# Changing a minibinder against a PqqD family protein

The target is a PqqD family protein from Thiotrichaceae.

Target sequence: MVKPTTRSPLKKEDIVLRDIGDETVLYNPQTKAIHVLNKTSSMVWESCDGKHSLEMIEKKIRDKFEVSSAQDVKEDIIESLNKFSELGLINQ

Starting binder sequence: SNYFVDLFSKNGEESGEMYIKYDDIKKIESKEDLRIIISIMERVLKKLEKDPKAPYLAKIFKEFIIAAEVQLAKLQGKGGAEVEEEAKKELFQ

In silico complex, binder last:
């Protein structure tokens, strides 16, 4: 269950992370799972510190991409957060 | 779900998001999904190989690419062992 506002997600201790420009690579050696994140998902991932509301994350994304037609930005953020939780990339 | 893959092309720039567990690669029955997964991983591998601090992650991606190519070959009716050997030669030379 993803909580949008109240505390920093805790990354698993052994997650290997590499920022490669517009993308972020995550590898979990315990599950042997690769996750390649696009720019938007990378911004959501970096914002999972328990200090960013959903509205703050949405604003960062809209400002970064300069896209006024990004309809379901909140829905995209929620989908990313749910994926992170389901994939065991954040504790809680 | 065992995996997902999503490919984006915006402003002439291609990008993708994906998730896959190594052991689930052999369970993928979609040739199209495997081709997309391989494409994303090869693009990322090129970037990882330019990063001197990412040799471990590059090795992991090579192993995933080989497994995906073997599974794709099986779905195409080809011999997986020959494909595996050629992929290893190409990626680990």
């Amino acid at each position: 269950m993803v909580k949008p506002t109240t505390r920093s997600p805790l990354k698993k201790e052994d997650i290997v992370l590499r920022d490669i420009g517009d993308e972020t690579v995550l590898y979990n050696p315990q599950t042997k799972a690769i996750h390649v994140l696009n720019k938007t998902s990378s911004m959501v991932w970096e914002s999972c510190d328990g200090k960013h509301s959903l509205e703050m994350i949405e604003k960062k994304i809209r400002d970064k991409f300069e896209v006024s037609s990004a309809q379901d930005v909140k829905e995209d953020i929620i989908e990313s957060l749910n994926k992170f939780s389901e994939l065991g990339l954040i504790n809680q | 779900s065992n995996y997902f893959v999503d490919l984006f092309s915006k402003n002439g720039e291609e990008s993708g998001e994906m998730y896959i567990k190594y052991d689930d690669i052999k369970k993928i029955e979609s040739k199209e999904d495997l081709r997309i997964i391989i494409s994303i991983m090869e693009r990322v591998l090129k970037k990882l190989e330019k990063d001197p601090k990412a040799p471990y992650l590059a090795k992991i991606f090579k192993e995933f690419i080989i497994a995906a190519e073997v599974q794709l070959a099986k779905l195409q009716g080809k011999g997986g062992a020959e494909v595996e050997e050629e992929a290893k030669k190409e990626l680990f030379q």

All structures and binding effects here are computed rather than measured, and may be mistaken.

## Trial 1

Problem: How does binding shift, if at all, when the binder has asparagine in place of Lys53 and histidine in place of Phe64?

Solution: Predicted binding hardly shifts, so the starting binder remains the parent sequence. Loop residue 53 keeps its backbone hydrogen bond to target Arg18. In helix 3, His64 still touches target Ile34 but trades packing against Tyr27 for a hydrogen bond to the target's Lys32 backbone, possibly an even exchange.

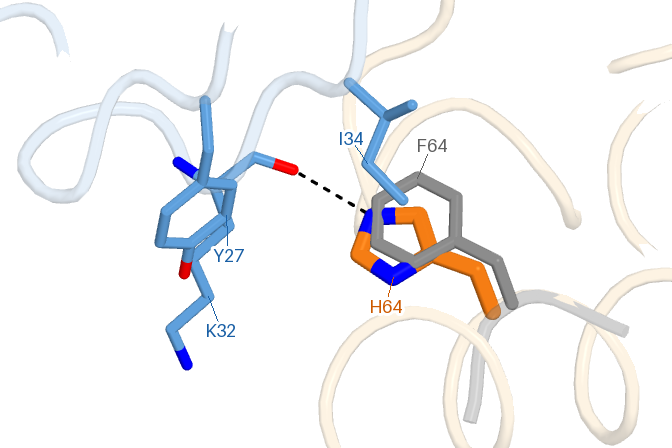
Histidine (orange) in place of Phe64 (gray), with target Tyr27, Lys32 and Ile34 (blue). These views use one predicted model apiece and draw its polar contacts as dashes; the description keeps to bonds found in a majority of the models.

## Trial 2

Problem: Should we expect proline in place of Ala67 and lysine in place of Glu90 to leave binding intact, or alter it?

Solution: Expect it to stay intact; neither change is kept. These positions, in helices 3 and 4, make no lasting contact with the target before or after. That may explain the tolerance, although proline usually strains a helix.

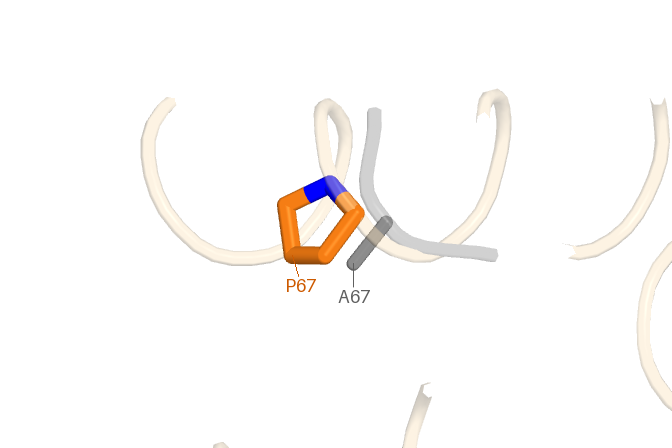
Proline in place of Ala67, with no target residue near enough to draw.

## Trial 3

Problem: Is complex formation favoured or disfavoured by leucine in place of Glu17 and tyrosine in place of Leu57?

Solution: Strongly disfavoured, in the prediction, and the parent sequence stays. The binder's loop residue Glu17 hydrogen-bonds to target His35 and Ser41, whereas leucine offers only packing. In helix 3, Tyr57 retains target Val16 and Tyr27 but loses Arg18 and Val25. The binder also moves, and its Lys47 loses a salt bridge to target Glu23. Either change could be responsible.

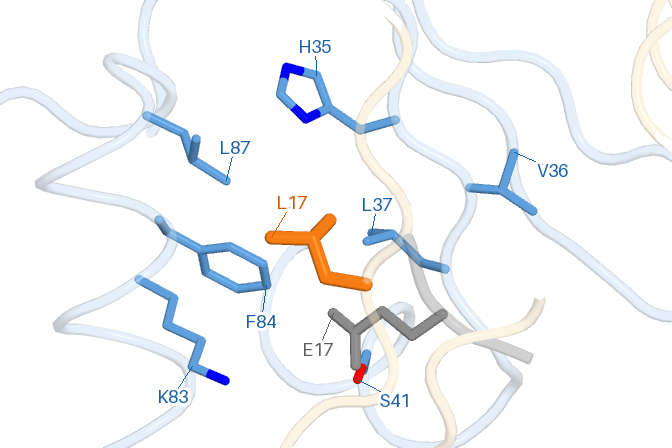
Leucine in place of Glu17, near target His35, Leu37, Ser41 and Leu87.

## Trial 4

Problem: Does binding shift with glutamine in place of Glu17 and glutamate in place of Phe64?

Solution: Predicted binding shifts sharply downward, and both changes are dropped. No reliable bound arrangement emerges, so only the old contacts offer clues. A charge may be costly where Phe64 lies against target Tyr27 and Ile34, and neutral glutamine may not reproduce the hydrogen bonds of binder Glu17.

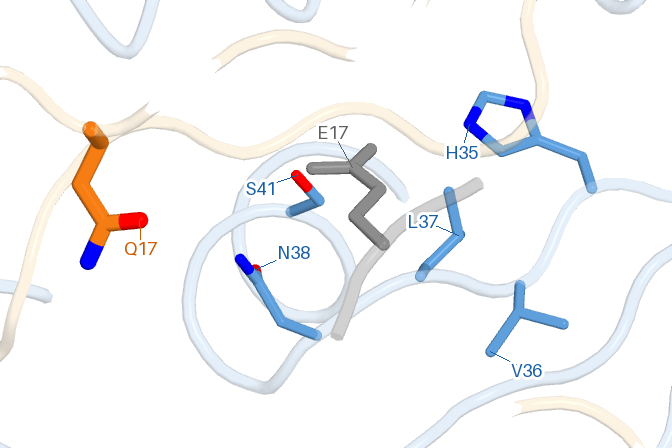
Glutamine in place of Glu17, overlaid on the parent's pose beside target His35, Leu37 and Ser41.

## Trial 5

Problem: Will isoleucine in place of Glu17 and tryptophan in place of Phe64 preserve binding or alter it?

Solution: They are predicted to alter it much for the worse, so the parent sequence stands. Again the binder cannot be placed with confidence. Isoleucine's side chain cannot hydrogen-bond to target His35 or Ser41, and tryptophan might crowd target Tyr27 and Ile34, but the two effects cannot be separated.

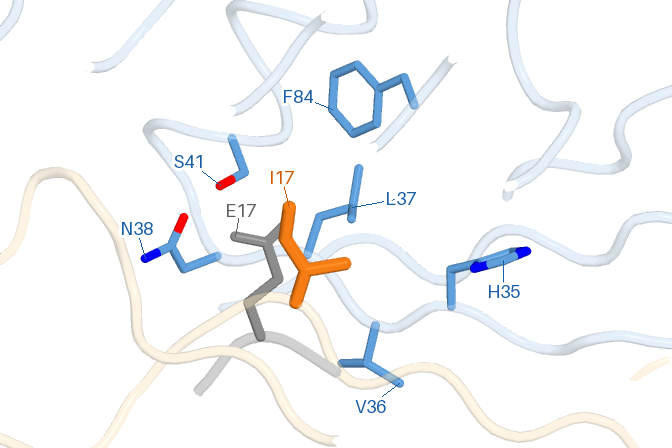
Isoleucine in place of Glu17, near target His35, Leu37 and Ser41.

## Trial 6

Problem: Do phenylalanine in place of Leu57 and threonine in place of Phe61 favour or disfavour the complex?

Solution: Neither; modelled formation is about the same, and the pair is not kept. Phe57 retains all of leucine's partners and adds target Leu17 and Leu26. Further along helix 3, small, polar Thr61 gives up target Val25 and Val36 and only grazes Ile34. A gain at one site may offset a loss at the other.

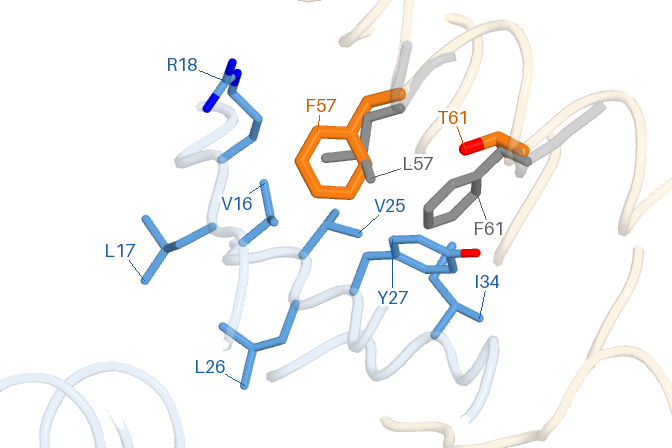
Phenylalanine in place of Leu57 and threonine in place of Phe61, with target Val16, Arg18, Val25, Tyr27 and Ile34.

## Trial 7

Problem: Which way, if any, does binding move with tyrosine in place of Phe8 and phenylalanine in place of Tyr22?

Solution: Computed binding stays level, and the parent sequence is retained. Either ring at loop position 8 merely brushes target Asn38. Residue 22, in helix 1, hydrogen-bonds to target Lys32 backbone to backbone, which needs no tyrosine hydroxyl.

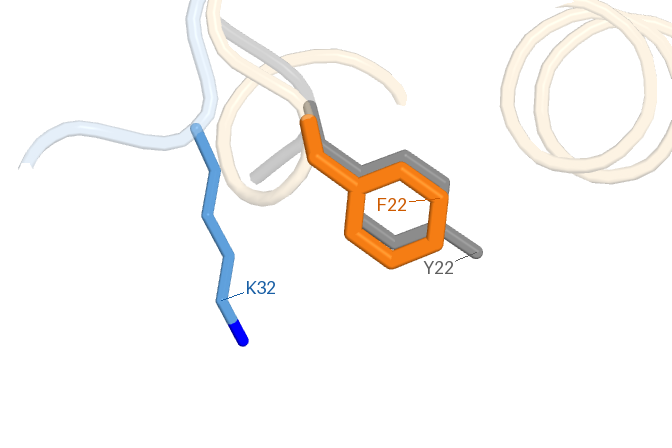
Phenylalanine in place of Tyr22, beside target Lys32.

## Trial 8

Problem: Should asparagine in place of Lys53 and lysine in place of Glu82 leave binding intact, or alter it?

Solution: They are expected to leave it intact, and neither is carried forward. As in trial 1, Asn53 preserves the backbone hydrogen bond to target Arg18, suggesting that lysine's side chain is dispensable. Position 82, in helix 4, has no steady target partner with either charge.

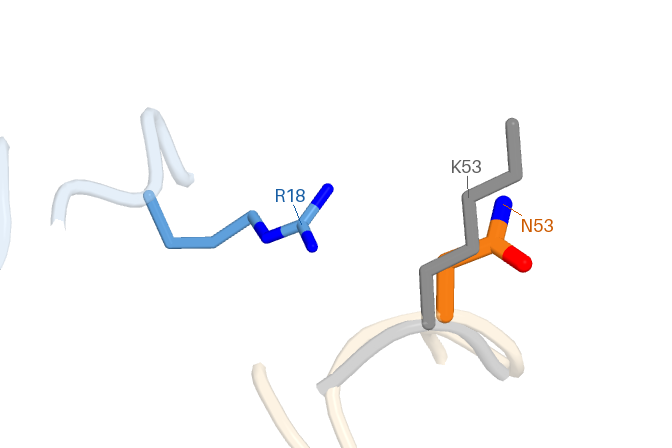
Asparagine in place of Lys53, beside target Arg18.

## Trial 9

Problem: Is the complex favoured or disfavoured by glutamine in place of Lys21 and tyrosine in place of Phe61?

Solution: Neither, by prediction, so the parent sequence stays. On the binder's strand, Gln21 rests against target Ala33 just as lysine does. Tyr61 still covers target Val25, Ile34 and Val36, so this hydrophobic patch apparently accepts the added hydroxyl without rewarding it.

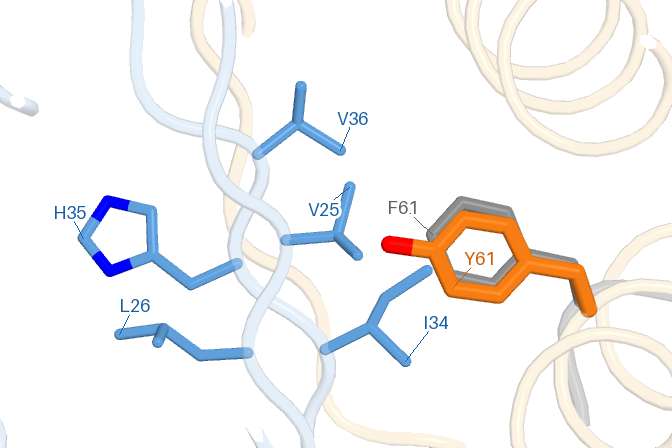
Tyrosine in place of Phe61, with target Val25, Ile34 and Val36.

## Trial 10

Problem: How does binding respond to aspartate in place of Ala54 and methionine in place of Phe61?

Solution: Predicted binding barely moves, and the changes are set aside. Loop residue Asp54 only skims target Arg18, forming no salt bridge despite their opposite charges. Met61 holds on to target Ile34 alone, further evidence that a ring is optional here.

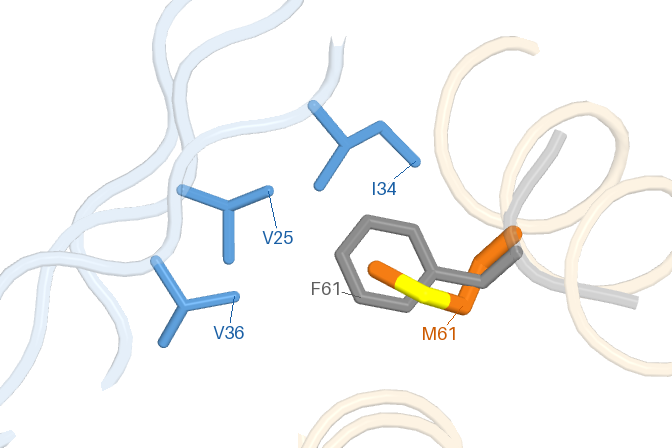
Methionine in place of Phe61, with target Val25, Ile34 and Val36.

## Trial 11

Problem: Should we expect histidine in place of Tyr19 and histidine in place of Phe64 to preserve binding or alter it?

Solution: Expect them to alter it for the better; this variant becomes the parent sequence. On the binder's strand, Tyr19 lies against target Ala33, His35 and Leu87. His19 exchanges the Ala33 contact for target Lys83 and adds a hydrogen bond to His35, which binder Glu17 stops bonding. His64 again bonds to the target's Lys32 backbone.

Histidine may suit both sites because it combines a flat packing surface with hydrogen-bonding nitrogens. Trial 1 includes His64 without a gain, which points toward His19 or the combination, though neither change is tested alone.

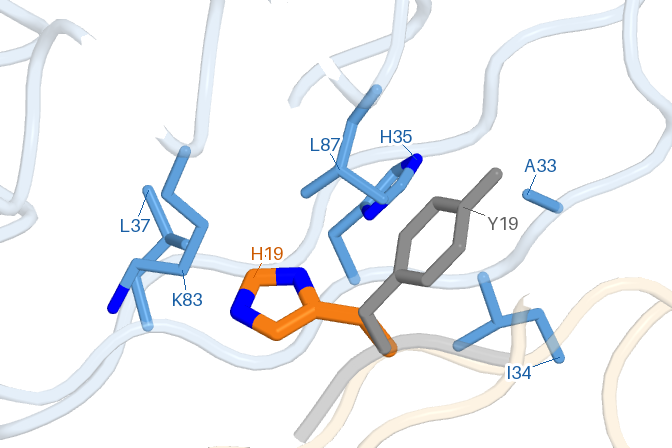
Histidine in place of Tyr19, with target Ala33, His35, Lys83 and Leu87.

## Trial 12

Problem: Is complex formation helped or hindered by tyrosine in place of His19 and aspartate in place of Lys53?

Solution: Hindered, as modelled, so the parent sequence keeps both histidines. Tyr19 loses the hydrogen bond to target His35, although binder Glu17 regains its own. Asp53 loses the backbone bond to target Arg18. The result fits a useful role for His19, but either loss could contribute.

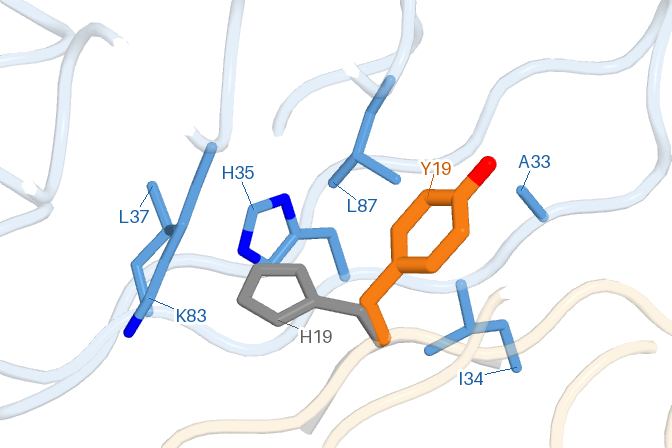
Tyrosine in place of His19, with target Ala33, His35, Lys83 and Leu87.

## Trial 13

Problem: How does binding shift, if at all, with glutamate in place of His19 and valine in place of His64?

Solution: It is predicted to fall steeply, and both changes are discarded. There is no trustworthy pose to inspect. Glutamate removes the ring lying against target His35 and Leu87, while valine's side chain cannot bond to the target's Lys32 backbone. Both plausibly weaken the hold on this target strand.

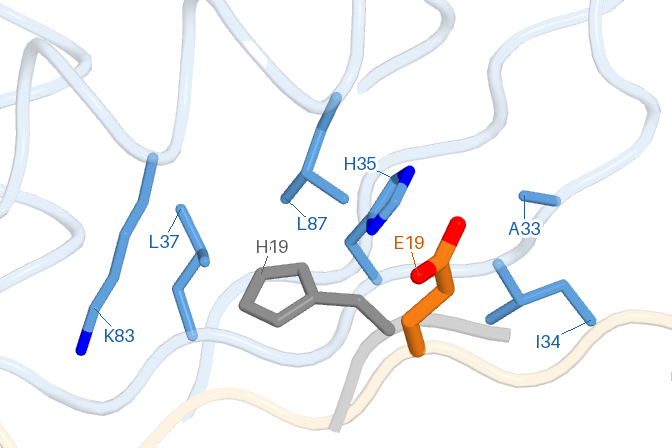
Glutamate in place of His19, near target His35, Lys83 and Leu87.

## Trial 14

Problem: Will lysine in place of Ala54 and valine in place of Tyr56 leave binding intact, or alter it?

Solution: They alter predicted binding for the worse, and the parent sequence stands. In helix 3, Tyr56 reaches target Val16 and Tyr27, while the shorter valine holds neither. Lys54 brings positive charge near target Arg18, whose backbone hydrogen bond with binder Lys53 disappears. Lost packing, repulsion or both could explain the decline.

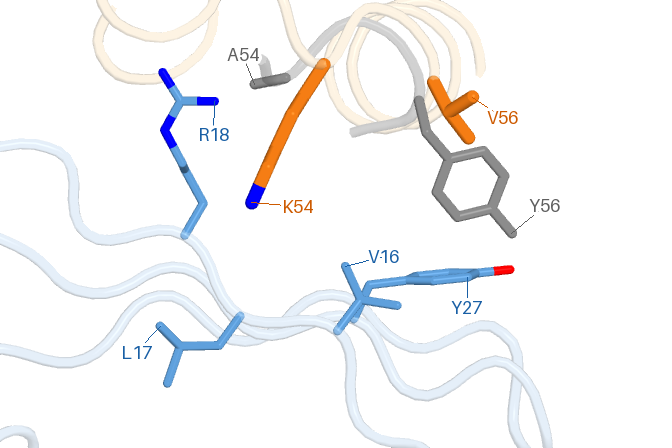
Valine in place of Tyr56 and lysine in place of Ala54, with target Val16, Arg18 and Tyr27.

## Trial 15

Problem: Do asparagine in place of Val5 and alanine in place of Lys21 favour or disfavour the complex?

Solution: They are predicted to favour it, and both join the parent sequence. Ala21 settles against target Ala33, where the parent's lysine only skirts target Thr31, Lys32 and Ala33. Asn5 makes just a glancing contact with target Lys83, but nearby binder Leu7 gains a backbone hydrogen bond to target Asn38 and packing against Glu79 and Ser80.

A better-seated loop may outweigh the loss of salt bridges to target Lys83 and Glu23. The contacts do not reveal which change is responsible.

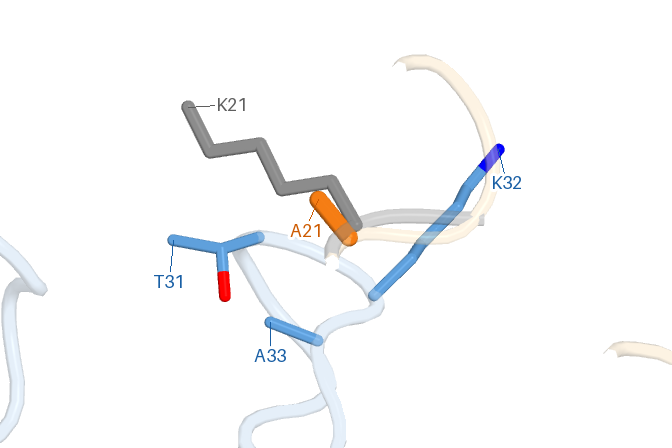
Alanine in place of Lys21, with target Thr31, Lys32 and Ala33.

## Trial 16

Problem: Does binding shift with glutamine in place of Phe8 and aspartate in place of Glu17?

Solution: Computed binding is about the same, so neither change is adopted. Asp17 keeps the hydrogen bond to target Ser41 and adds one to the Asn38 backbone. In the parent sequence, Phe8 now nestles among target helix residues including Val44, Ile77 and Ser80. Glutamine abandons that site, and binder Leu7 loses its new contacts. Asp17 may compensate, but the contacts do not fully explain this tolerance.

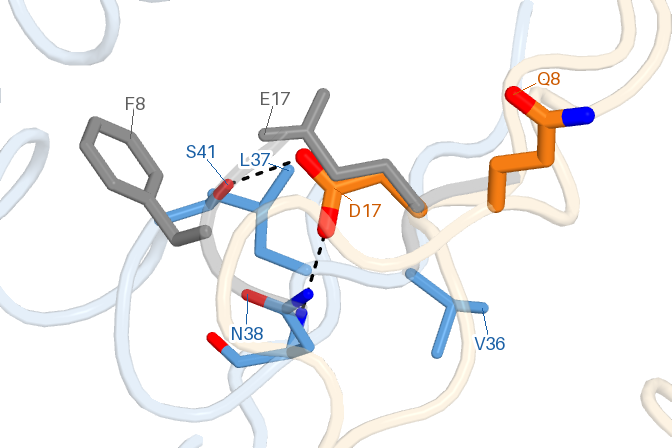
Glutamine in place of Phe8 and aspartate in place of Glu17, with the parent overlaid on the new pose near target Leu37, Asn38 and Ser41.

## The resulting design

The best design comes from trial 15 and is predicted to bind far better than the starting binder. It has asparagine in place of Val5, alanine in place of Lys21, and histidine in place of both Tyr19 and Phe64.

Final binder sequence: SNYFNDLFSKNGEESGEMHIAYDDIKKIESKEDLRIIISIMERVLKKLEKDPKAPYLAKIFKEHIIAAEVQLAKLQGKGGAEVEEEAKKELFQ

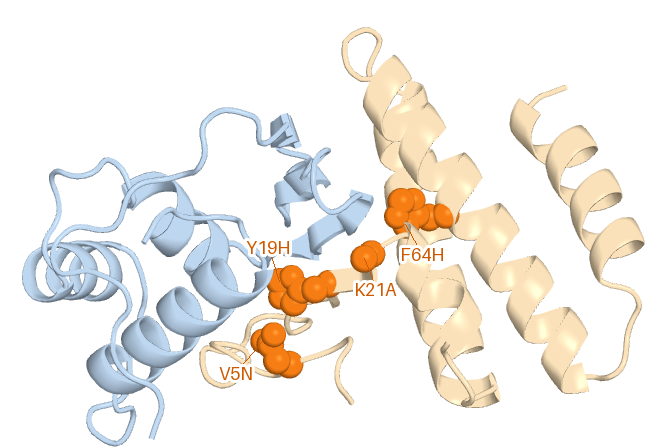
The final complex, with the target pale blue, the binder pale orange and side chains that differ from the start as orange spheres.

## What this target wants from a binder

The predictions favour a binder whose Met18, Ile20 and Tyr22 pair backbones with target Val36, Ile34 and Lys32. Around that pairing, they favour hydrogen-bonding histidines at binder positions 19 and 64, and a small alanine at 21 together with asparagine at 5. Each preference rests on paired changes.

Hydrophobic binder residues Val44, Tyr56, Leu57, Ile60 and Phe61 cover the face of the target's strands, with some latitude at 61. Binder Arg43 and Asp51 supply opposite charges to target Glu23 and Arg18. At binder position 17, the predictions favour an acidic side chain that bonds to target Ser41: every variant without one fares far worse, though each carries a second change.

The modelled results also argue against glutamate, valine or tryptophan at binder position 64, glutamate at 19, tyrosine at 57, aspartate at 53, and shortening Tyr56 while adding lysine at 54. None of these is tested alone, so each may owe some of its cost to its companion change.